Side-chain swaps in a nanobody against hemocin immunity protein

This site on the hemocin immunity protein from Hyphomicrobiales mixes nonpolar helical surfaces with charged and polar side chains. A binder has to cover the greasy parts while repaying any polar group that it strips of water.

The target sequence was: MPKRTPPKGIAPHNGRELELMLRGDKPMALFAAEPGMDTEDVGDAHFGPIVEEGRILKFSQVDSKTSVEERCYCLPTEEWRCKLSLLIARMCRSEAAFDVFTPNDLARLEGTLLGYSKESVEAFVAHAASLKFLNPSTD

The starting nanobody was: EVQLVESGGGLVQPGRSLTLSCAASGFIFSPSILGWYRQAPGKQRELVAAIEREDANYADSVKGRFTISRDNAKNSIYLQMNSLRPEDTALYYCAALSSNSFRMYWGQGTQVTVSS

In silico complex, binder last:
């Protein structure tokens, strides 16, 4: 399987969330914990002690249909991001949410809340659009 | 992390049908786009079908024969492949573009072989 190059302007945060947050470079991170999923696969195994110290705050909710626990971690004073992100997650599971927001609107909101730059968010949106139109793949 | 697991591949005769399944896990938000790609030996990977919410699109070579669908309750997508042809022979990959992590996720692939 050929390696895919990330879109220009996107620097993935996955695997580096705690590091970036402790440096002050990332205000919030989100994780999904499914029933029986190992902590390493969730990706938030090292957040616990930092939350106990009060350096990072934790909010969570459980999706009643899937039993997935959605965990949101934020820097102090960024609690609004977690609350909004968890609300958006519930709205995305509702078909009615798309009467109000386009998928691009939601992607922009999600990326912004996670601390991606405007450039990264727009690069992602452009990449998503390119996947809807069939062109010869050059990956 | 997001995980995608395909199933349903196999060996079939031309003209027959096959349904591929892809089970997805690890999403907080709905993925921006879920889709199927395929790669035949010696060829580049190509997008076969993609779905965003209810909007599906298809490669011209499969339009009218393949249908992508999703089941949100099972967090799964499917590719119904009808009127299969030898040129549909390929390794089929489930893929998801996730707005949560701003990256593309891939399954391991499931082989479809259409042989006369």
């Amino acid at each position: 399987m050929p390696k895919r190059t990330p879109p220009k302007g996107i620097a993935p945060h996955n695997g580096r969330e705690l590091e970036l947050m402790l440096r002050g470079d990332k205000p919030m991170a989100l994780f999904a914990a499914e029933p029986g999923m190992d902590t390493e696969d969730v990706g938030d195994a090292h957040f616990g002690p930092i939350v106990e110290e009060g350096r990072i705050l934790k909010f969570s909710q459980v999706d009643s249909k899937t039993s997935v626990e959605e965990r949101c971690y934020c820097l102090p004073t960024e609690e609004w991001r977690c609350k909004l992100s968890l609300l958006i997650a519930r709205m995305c599971r509702s078909e009615a949410a798309f009467d109000v927001f386009t998928p691009n609107d939601l992607a922009r909101l999600e990326g912004t809340l996670l601390g991606y730059s405007k450039e990264s968010v727009e690069a992602f949106v452009a990449h998503a659009a390119s996947l809807k139109f069939l062109n010869p793949s050059t990956d | 992390e997001v995980q995608l697991v395909e199933s349903g591949g196999g060996l079939v005769q031309p003209g027959r049908s096959l349904t591929l399944s892809c089970a997805a896990s690890g999403f907080i938000f709905s993925p921006s786009i879920l889709g199927w790609y395929r790669q035949a030996p010696g060829k580049q990977r190509e997008l076969v079908a993609a779905i965003e919410r209810e909007d599906a699109n298809y490669a011209d070579s499969v339009k009218g024969r393949f249908t992508i669908s999703r089941d949100n309750a099972k967090n799964s997508i499917y590719l119904q492949m009808n009127s299969l042809r030898p040129e549909d022979t390929a390794l089929y990959y489930c893929a998801a573009l996730s707005s949560n992590s701003f990256r593309m996720y891939w399954g391991q692939g499931t082989q479809v072989t259409v042989s006369s």

All structures were computed, and every effect came from comparing predicted interfaces rather than from measurement. Numbering runs sequentially along each chain, without an antibody scheme. Every swap was made in the binder, on the current lead, which at first was the starting design.

With Ile28 to Arg in CDR1 and Phe102 to Val in CDR3, the first candidate ranked below the current lead in predicted binding. Ile28 had rested on target Leu30, Ala32 and Glu70, and Phe102 on target Gly111, Tyr116, Val121 and Phe124. No reliable pose emerged, so lost nonpolar packing was only a plausible cause.

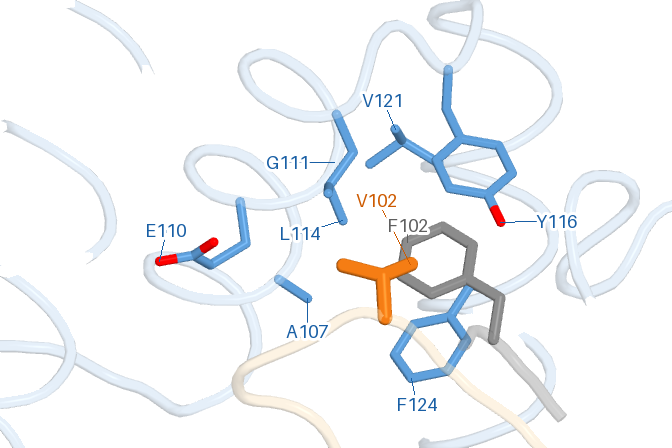
Phe102 to Val, with the old side chain gray, the new one orange, and target residues including Tyr116, Val121 and Phe124 blue. Dashes in these pictures mark polar contacts in a single prediction; the text counts only contacts that most of the models share.

Phe29 to Tyr in CDR1 and Ser99 to Asn in CDR3 left the predicted hold about as it was. Unlike its predecessor, Tyr29 settled against target Leu30, Ile88, Ala89 and Glu110. Asn99 kept target Ala107, reached Phe124 and hydrogen-bonded to Glu110. The cost of burying polar groups may have offset these contacts, and neither swap was kept.

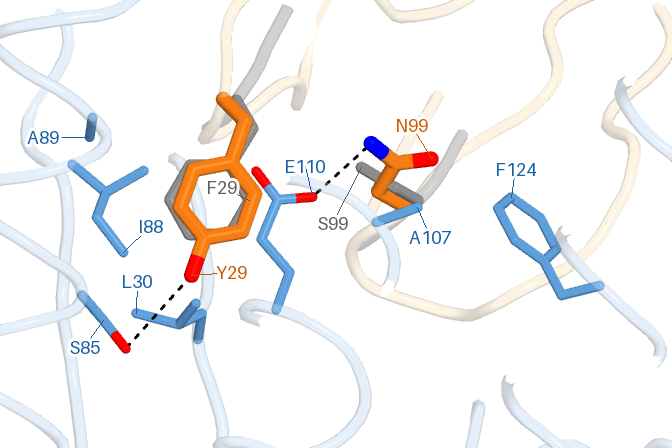
Phe29 to Tyr and Ser99 to Asn, with target Leu30, Ile88, Glu110 and Phe124.

The candidate with Asn57 to Ser in CDR2 and Phe102 to Lys was predicted to be a far weaker binder. Asn57 had hydrogen-bonded to the backbone of target Lys132. The variant could not be placed confidently, but a charge would probably be costly in the nonpolar pocket that Phe102 had filled.

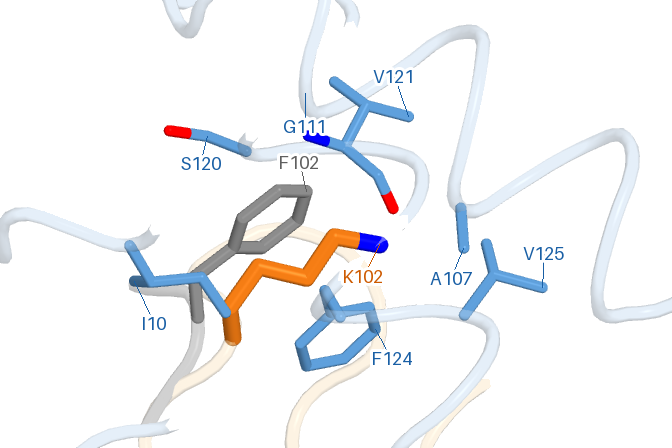
Phe102 to Lys, laid onto the earlier pose, with target Ile10, Val121 and Phe124.

The binder carrying Ile28 to Thr and Ser99 to Thr showed essentially no change in computed affinity. Thr28 gave up the isoleucine's contacts, while Thr99 added target Phe124 to Ala107, and other binder residues met target Phe133. Losses and gains may have balanced, and the current lead stayed.

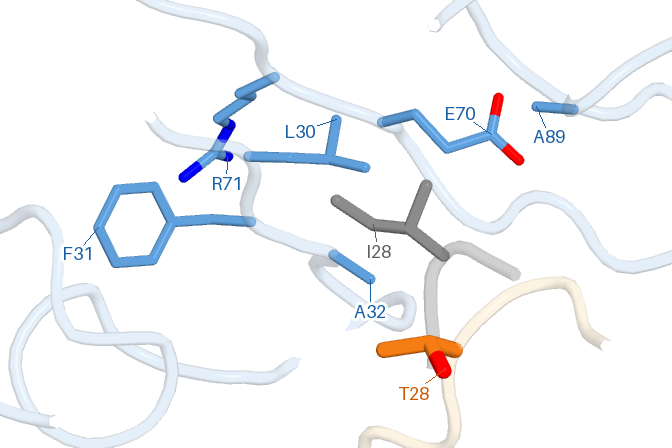
Ile28 to Thr, with target Leu30, Ala32 and Glu70.

Applied together, Ile28 to Asn and Ala59 to Val in CDR2 disfavored modelled binding. Ala59 had only grazed target Leu134, and the candidate had no dependable pose. Since Thr28 had shed the isoleucine's packing without net harm, that loss alone was not a convincing explanation.

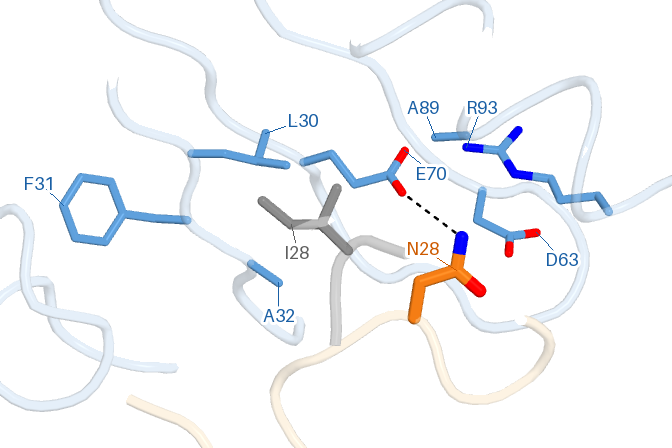
Ile28 to Asn, with target Leu30, Ala32 and Glu70.

With Ser101 to Arg and Met104 to Gln, both in CDR3, the binder ranked far above the current lead in the predictions. Met104 had lacked a steady partner, whereas the Gln104 amide hydrogen-bonded to target His127. Ser101 had brushed target Tyr116, and Arg101 only skimmed a patch including target Glu70 and Glu110. The new bond and a loose charge attraction may both have helped. This candidate became the current lead.

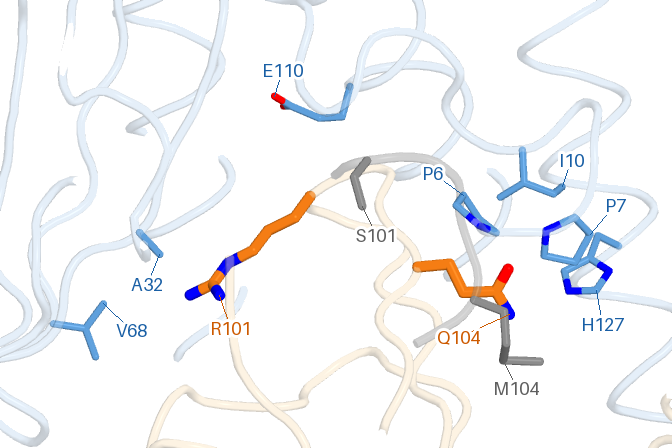
Ser101 to Arg and Met104 to Gln, with target Val68, Glu110 and His127.

Tyr58 to Met in CDR2 and Leu97 to Trp in CDR3 left the predicted hold looser. Position 58 went from grazing target Leu134 to a backbone hydrogen bond with target Asn135. Leu97 had fitted against target Phe124, His127, Ala128 and Leu131. Tryptophan bonded to that histidine but lost Phe124 and Ala128, suggesting that its bulk suited the surface less well.

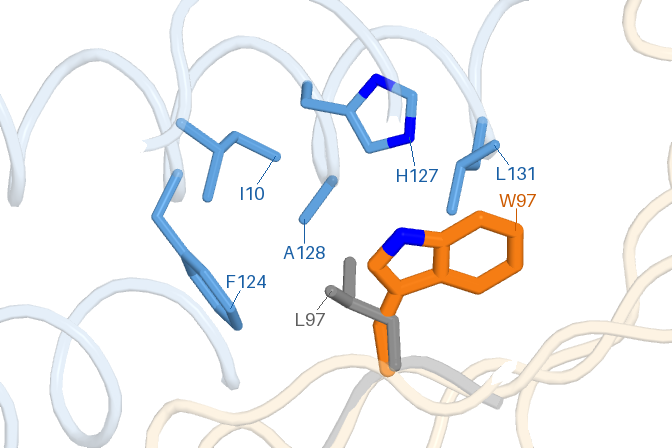
Leu97 to Trp, with target Phe124, His127, Ala128 and Leu131.

The variant combining Asn57 to Phe with Arg103 to Phe in CDR3 was computed to be much the weaker binder. Asn57 had bonded to the target Lys132 backbone, while Arg103 had a hydrogen bond to target Asn14 and a salt bridge to Glu17. Phenyl rings can replace none of these, although no trustworthy pose showed what happened instead.

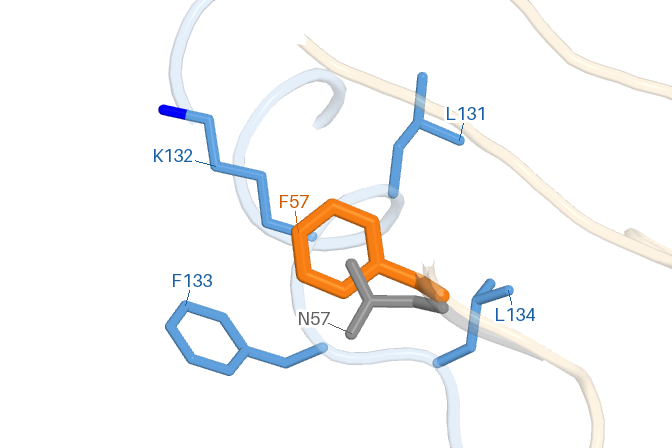
Asn57 to Phe, laid onto the earlier pose, with target Lys132, Phe133 and Leu134.

The binder carrying Asn100 to Arg and Arg103 to Glu in CDR3 showed a gain in predicted affinity. Asn100 had lain against target Cys92 and Leu106. In a shifted pose, Arg100 rested on target Leu30 and Ala89, formed salt bridges with Glu70 and Glu110, and hydrogen-bonded to Ser85. Glu103 kept a bond to target Asn14 and traded the Glu17 bridge for one with Arg4. Both new side chains thus found opposite charges, a likely source of the gain, and both were carried forward.

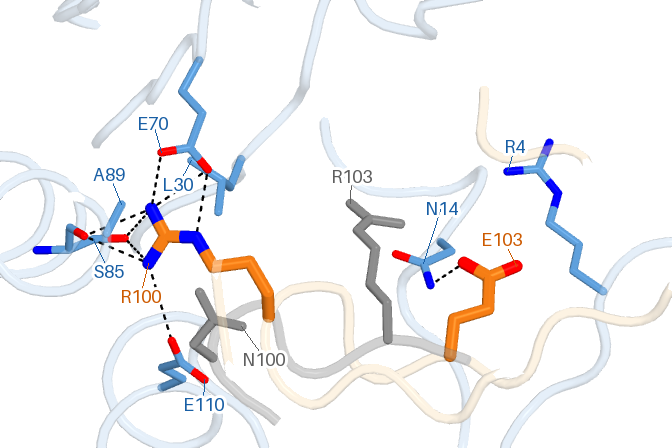
Asn100 to Arg and Arg103 to Glu, with target Arg4, Asn14, Glu70 and Glu110.

Applied to this new lead, Pro31 to Lys in CDR1 and Gln104 to Ile strongly disfavored predicted binding. Proline had covered target Phe98 and Leu106, whereas lysine sat near the like charge of target Arg93. Ile104 touched target Phe124 and His127 but lacked glutamine's bonds to His127 and the Thr5 backbone. The pose moved, and either swap could have been responsible.

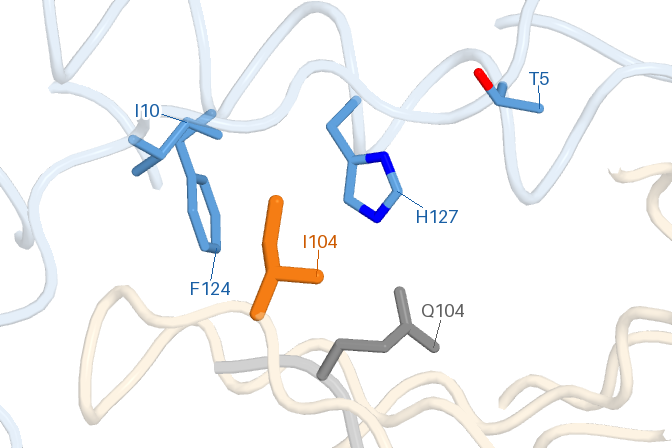
Gln104 to Ile, with target Thr5, Phe124 and His127.

With Ser99 to Met and Gln104 to Tyr, the candidate ranked far below the current lead in modelled binding. Met99 added packing against target Pro103 but lost serine's hydrogen bond to target Glu110. Tyr104 hardly reached target Thr5 and His127, and binder Trp106 also lost its bond to Thr5. Extra bulk apparently could not replace these polar links.

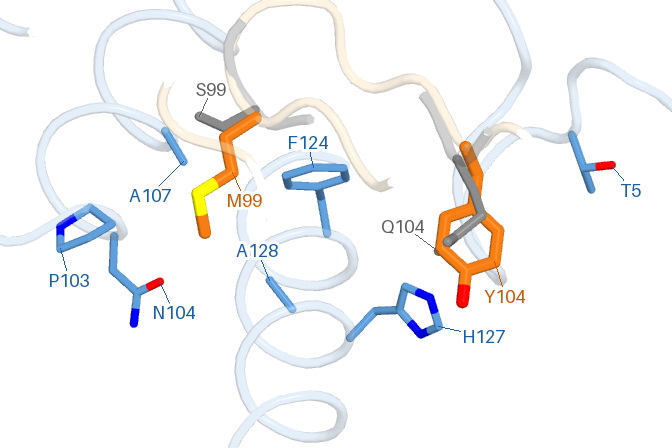
Ser99 to Met and Gln104 to Tyr, with target Thr5, Pro103, Phe124 and His127.

Phe102 to Leu and Tyr105 to Arg in CDR3 loosened the computed hold. Leu102 kept most of the pocket and gained a backbone bond to target Ala11, but lost target Ile10. Tyr105 had leaned on target Arg4, while arginine only brushed target Asn14, perhaps pushed away by like charge. Binder Trp106 also lost its bonds to target Lys3 and Thr5.

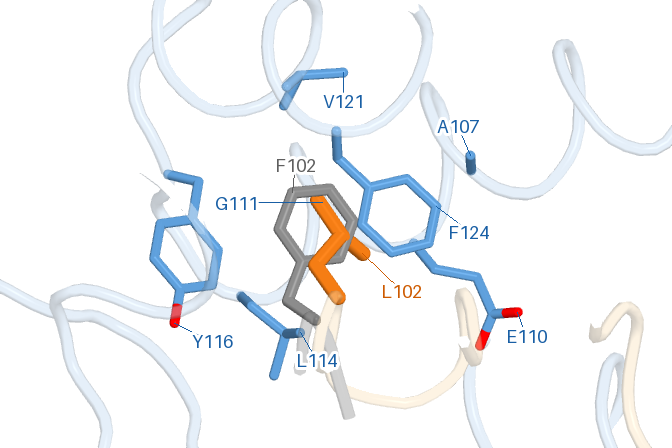
Phe102 to Leu, with target Gly111, Tyr116, Val121 and Phe124.

Versus the current lead, the variant with Asn57 to Asp and Phe102 to Ile was expected to be the weaker binder. Asn57 had packed against target Lys132 and Leu134, but aspartate scarcely met the lysine despite its opposite charge. Ile102 lost target Gly111 and Val121, suggesting that it filled the pocket less fully than the ring.

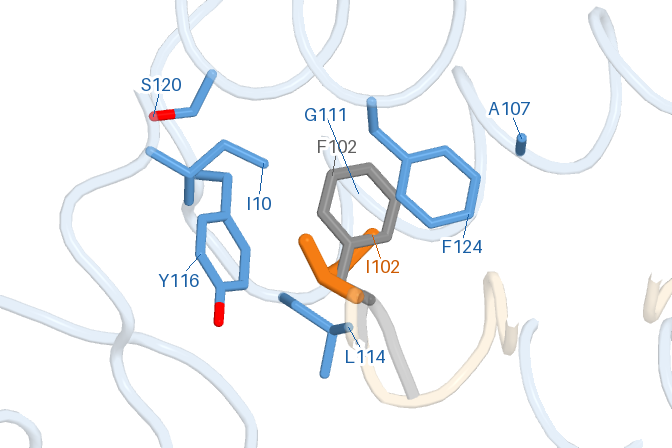
Phe102 to Ile, with target Ile10, Tyr116 and Phe124.

The binder carrying Ser98 to Asp in CDR3 and Glu103 to Arg showed a loss of predicted affinity. Position 98 stayed at the fringe of target Phe124. Arg103 turned from target Arg4 back to Glu17, the pose shifted, and binder Tyr105 lost target Arg4 too. This supported a role for Glu103, though the second swap prevented a clean test.

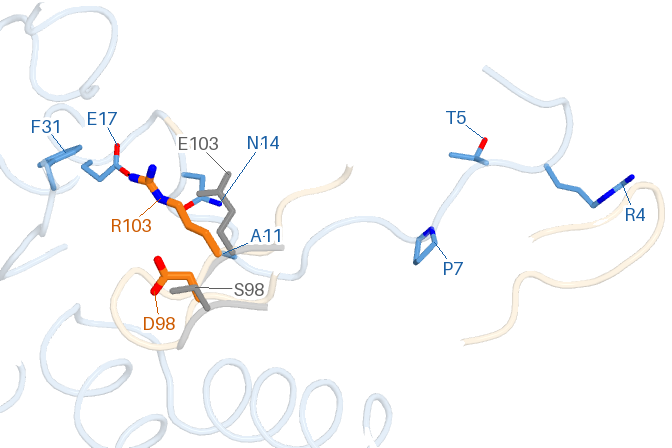
Ser98 to Asp and Glu103 to Arg, with target Arg4, Asn14 and Glu17.

Applied to the current lead, Asn57 to Val and Tyr105 to Phe disfavored computed binding. Val57 still met target Lys132 and Leu134, and Phe105 still met target Arg4. Both swaps removed polar groups, but the contacts did not explain the result.

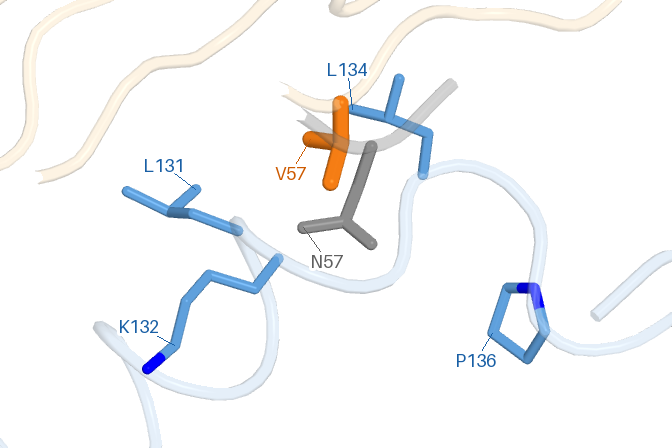
Asn57 to Val, with target Lys132 and Leu134.

With Arg53 to Gln in CDR2 and Ser99 to Lys, the binder was predicted to rank below the current lead. Gln53 stayed on target Phe98 but forfeited the salt bridge to Glu95. Lys99 hydrogen-bonded to target Asn104 in place of Glu110, and binder Tyr105 and Trp106 lost contacts near the target's N-terminus. Any of these losses could have contributed.

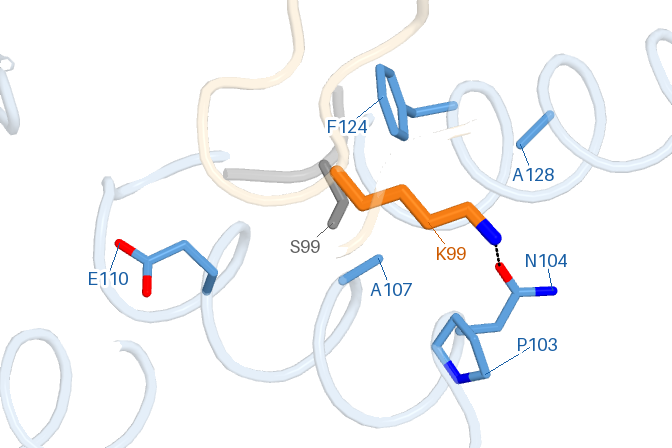
Ser99 to Lys, with target Asn104, Ala107, Glu110 and Phe124.

Ile33 to Leu in CDR1 and Arg100 to His left the modelled hold far looser. Leu33 retained target Ala128 and Leu131 and added Lys132. His100 kept only target Leu30, losing both salt bridges and the bonds to Ser85. The shorter, mostly neutral histidine therefore seemed the likelier cause.

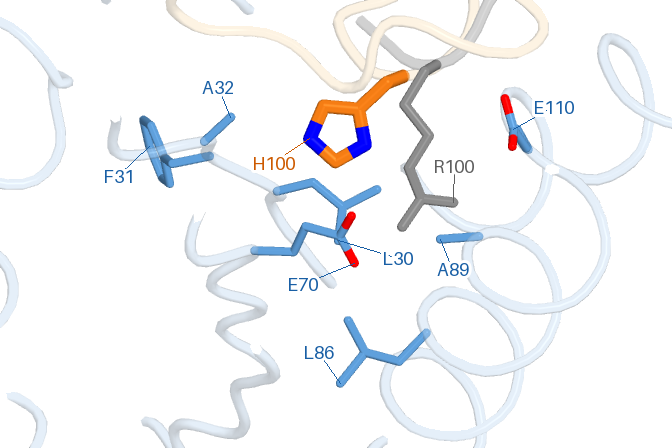
Arg100 to His, with target Leu30, Glu70, Ala89 and Glu110.

The candidate with Asn57 to Ile and Phe102 to Val was predicted to bind far more weakly. Ile57 left target Lys132 and Leu134 for Asn135. Val102 gained target Ala107 but lost Ile10 and Val121, while binder Ser99 lost target Glu110 and Phe124. An underfilled pocket may have unsettled neighboring loop residues.

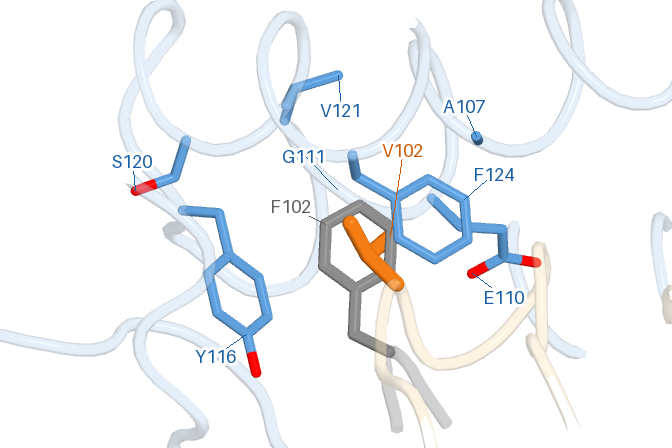
Phe102 to Val, with target Ala107, Tyr116, Val121 and Phe124.

The best design carried Asn100 to Arg, Ser101 to Arg, Arg103 to Glu and Met104 to Gln. It ranked far above the start in predicted binding, with a confidently modelled interface.

Its sequence was: EVQLVESGGGLVQPGRSLTLSCAASGFIFSPSILGWYRQAPGKQRELVAAIEREDANYADSVKGRFTISRDNAKNSIYLQMNSLRPEDTALYYCAALSSRRFEQYWGQGTQVTVSS

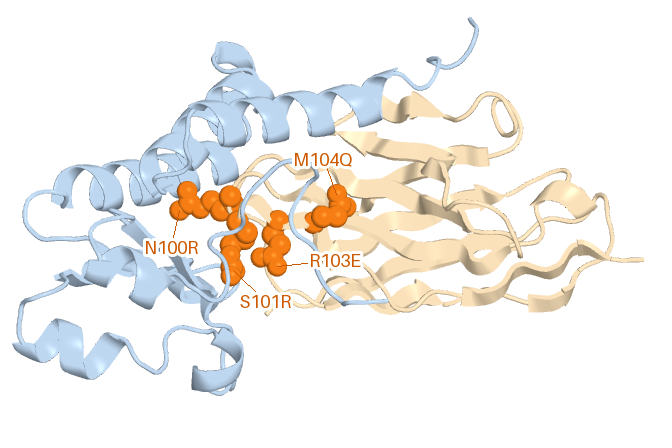
The final complex, with the target pale blue, the binder pale orange and the changed side chains as orange spheres.

The predictions favored an interface carried by CDR3, with nonpolar anchors among matched polar groups. Binder Phe102 filled the pocket lined by target Ile10, Gly111, Tyr116, Val121 and Phe124, and binder Leu97 covered the adjoining helix. Position 100 suited a long cation reaching target Glu70 and Glu110, position 103 an acid facing target Arg4, and position 104 an amide bonding to target His127. Arg101 belonged to a favored pair, but its own role was unclear, and it ended near the like charge of target Arg4. Small polar residues were tolerated at 99. Binder Pro31, Arg53 and Asn57 supported the other loops' contacts, while Tyr105 and Trp106 engaged the target's N-terminal segment.

The predictions argued against aliphatic or charged residues at 102, tryptophan at 97, long side chains at 99, histidine at 100, hydrophobic replacements at 104, and replacing Asn57. Because all swaps came in pairs, these preferences remained inferences, best supported where several candidates agreed, as at 57 and 102.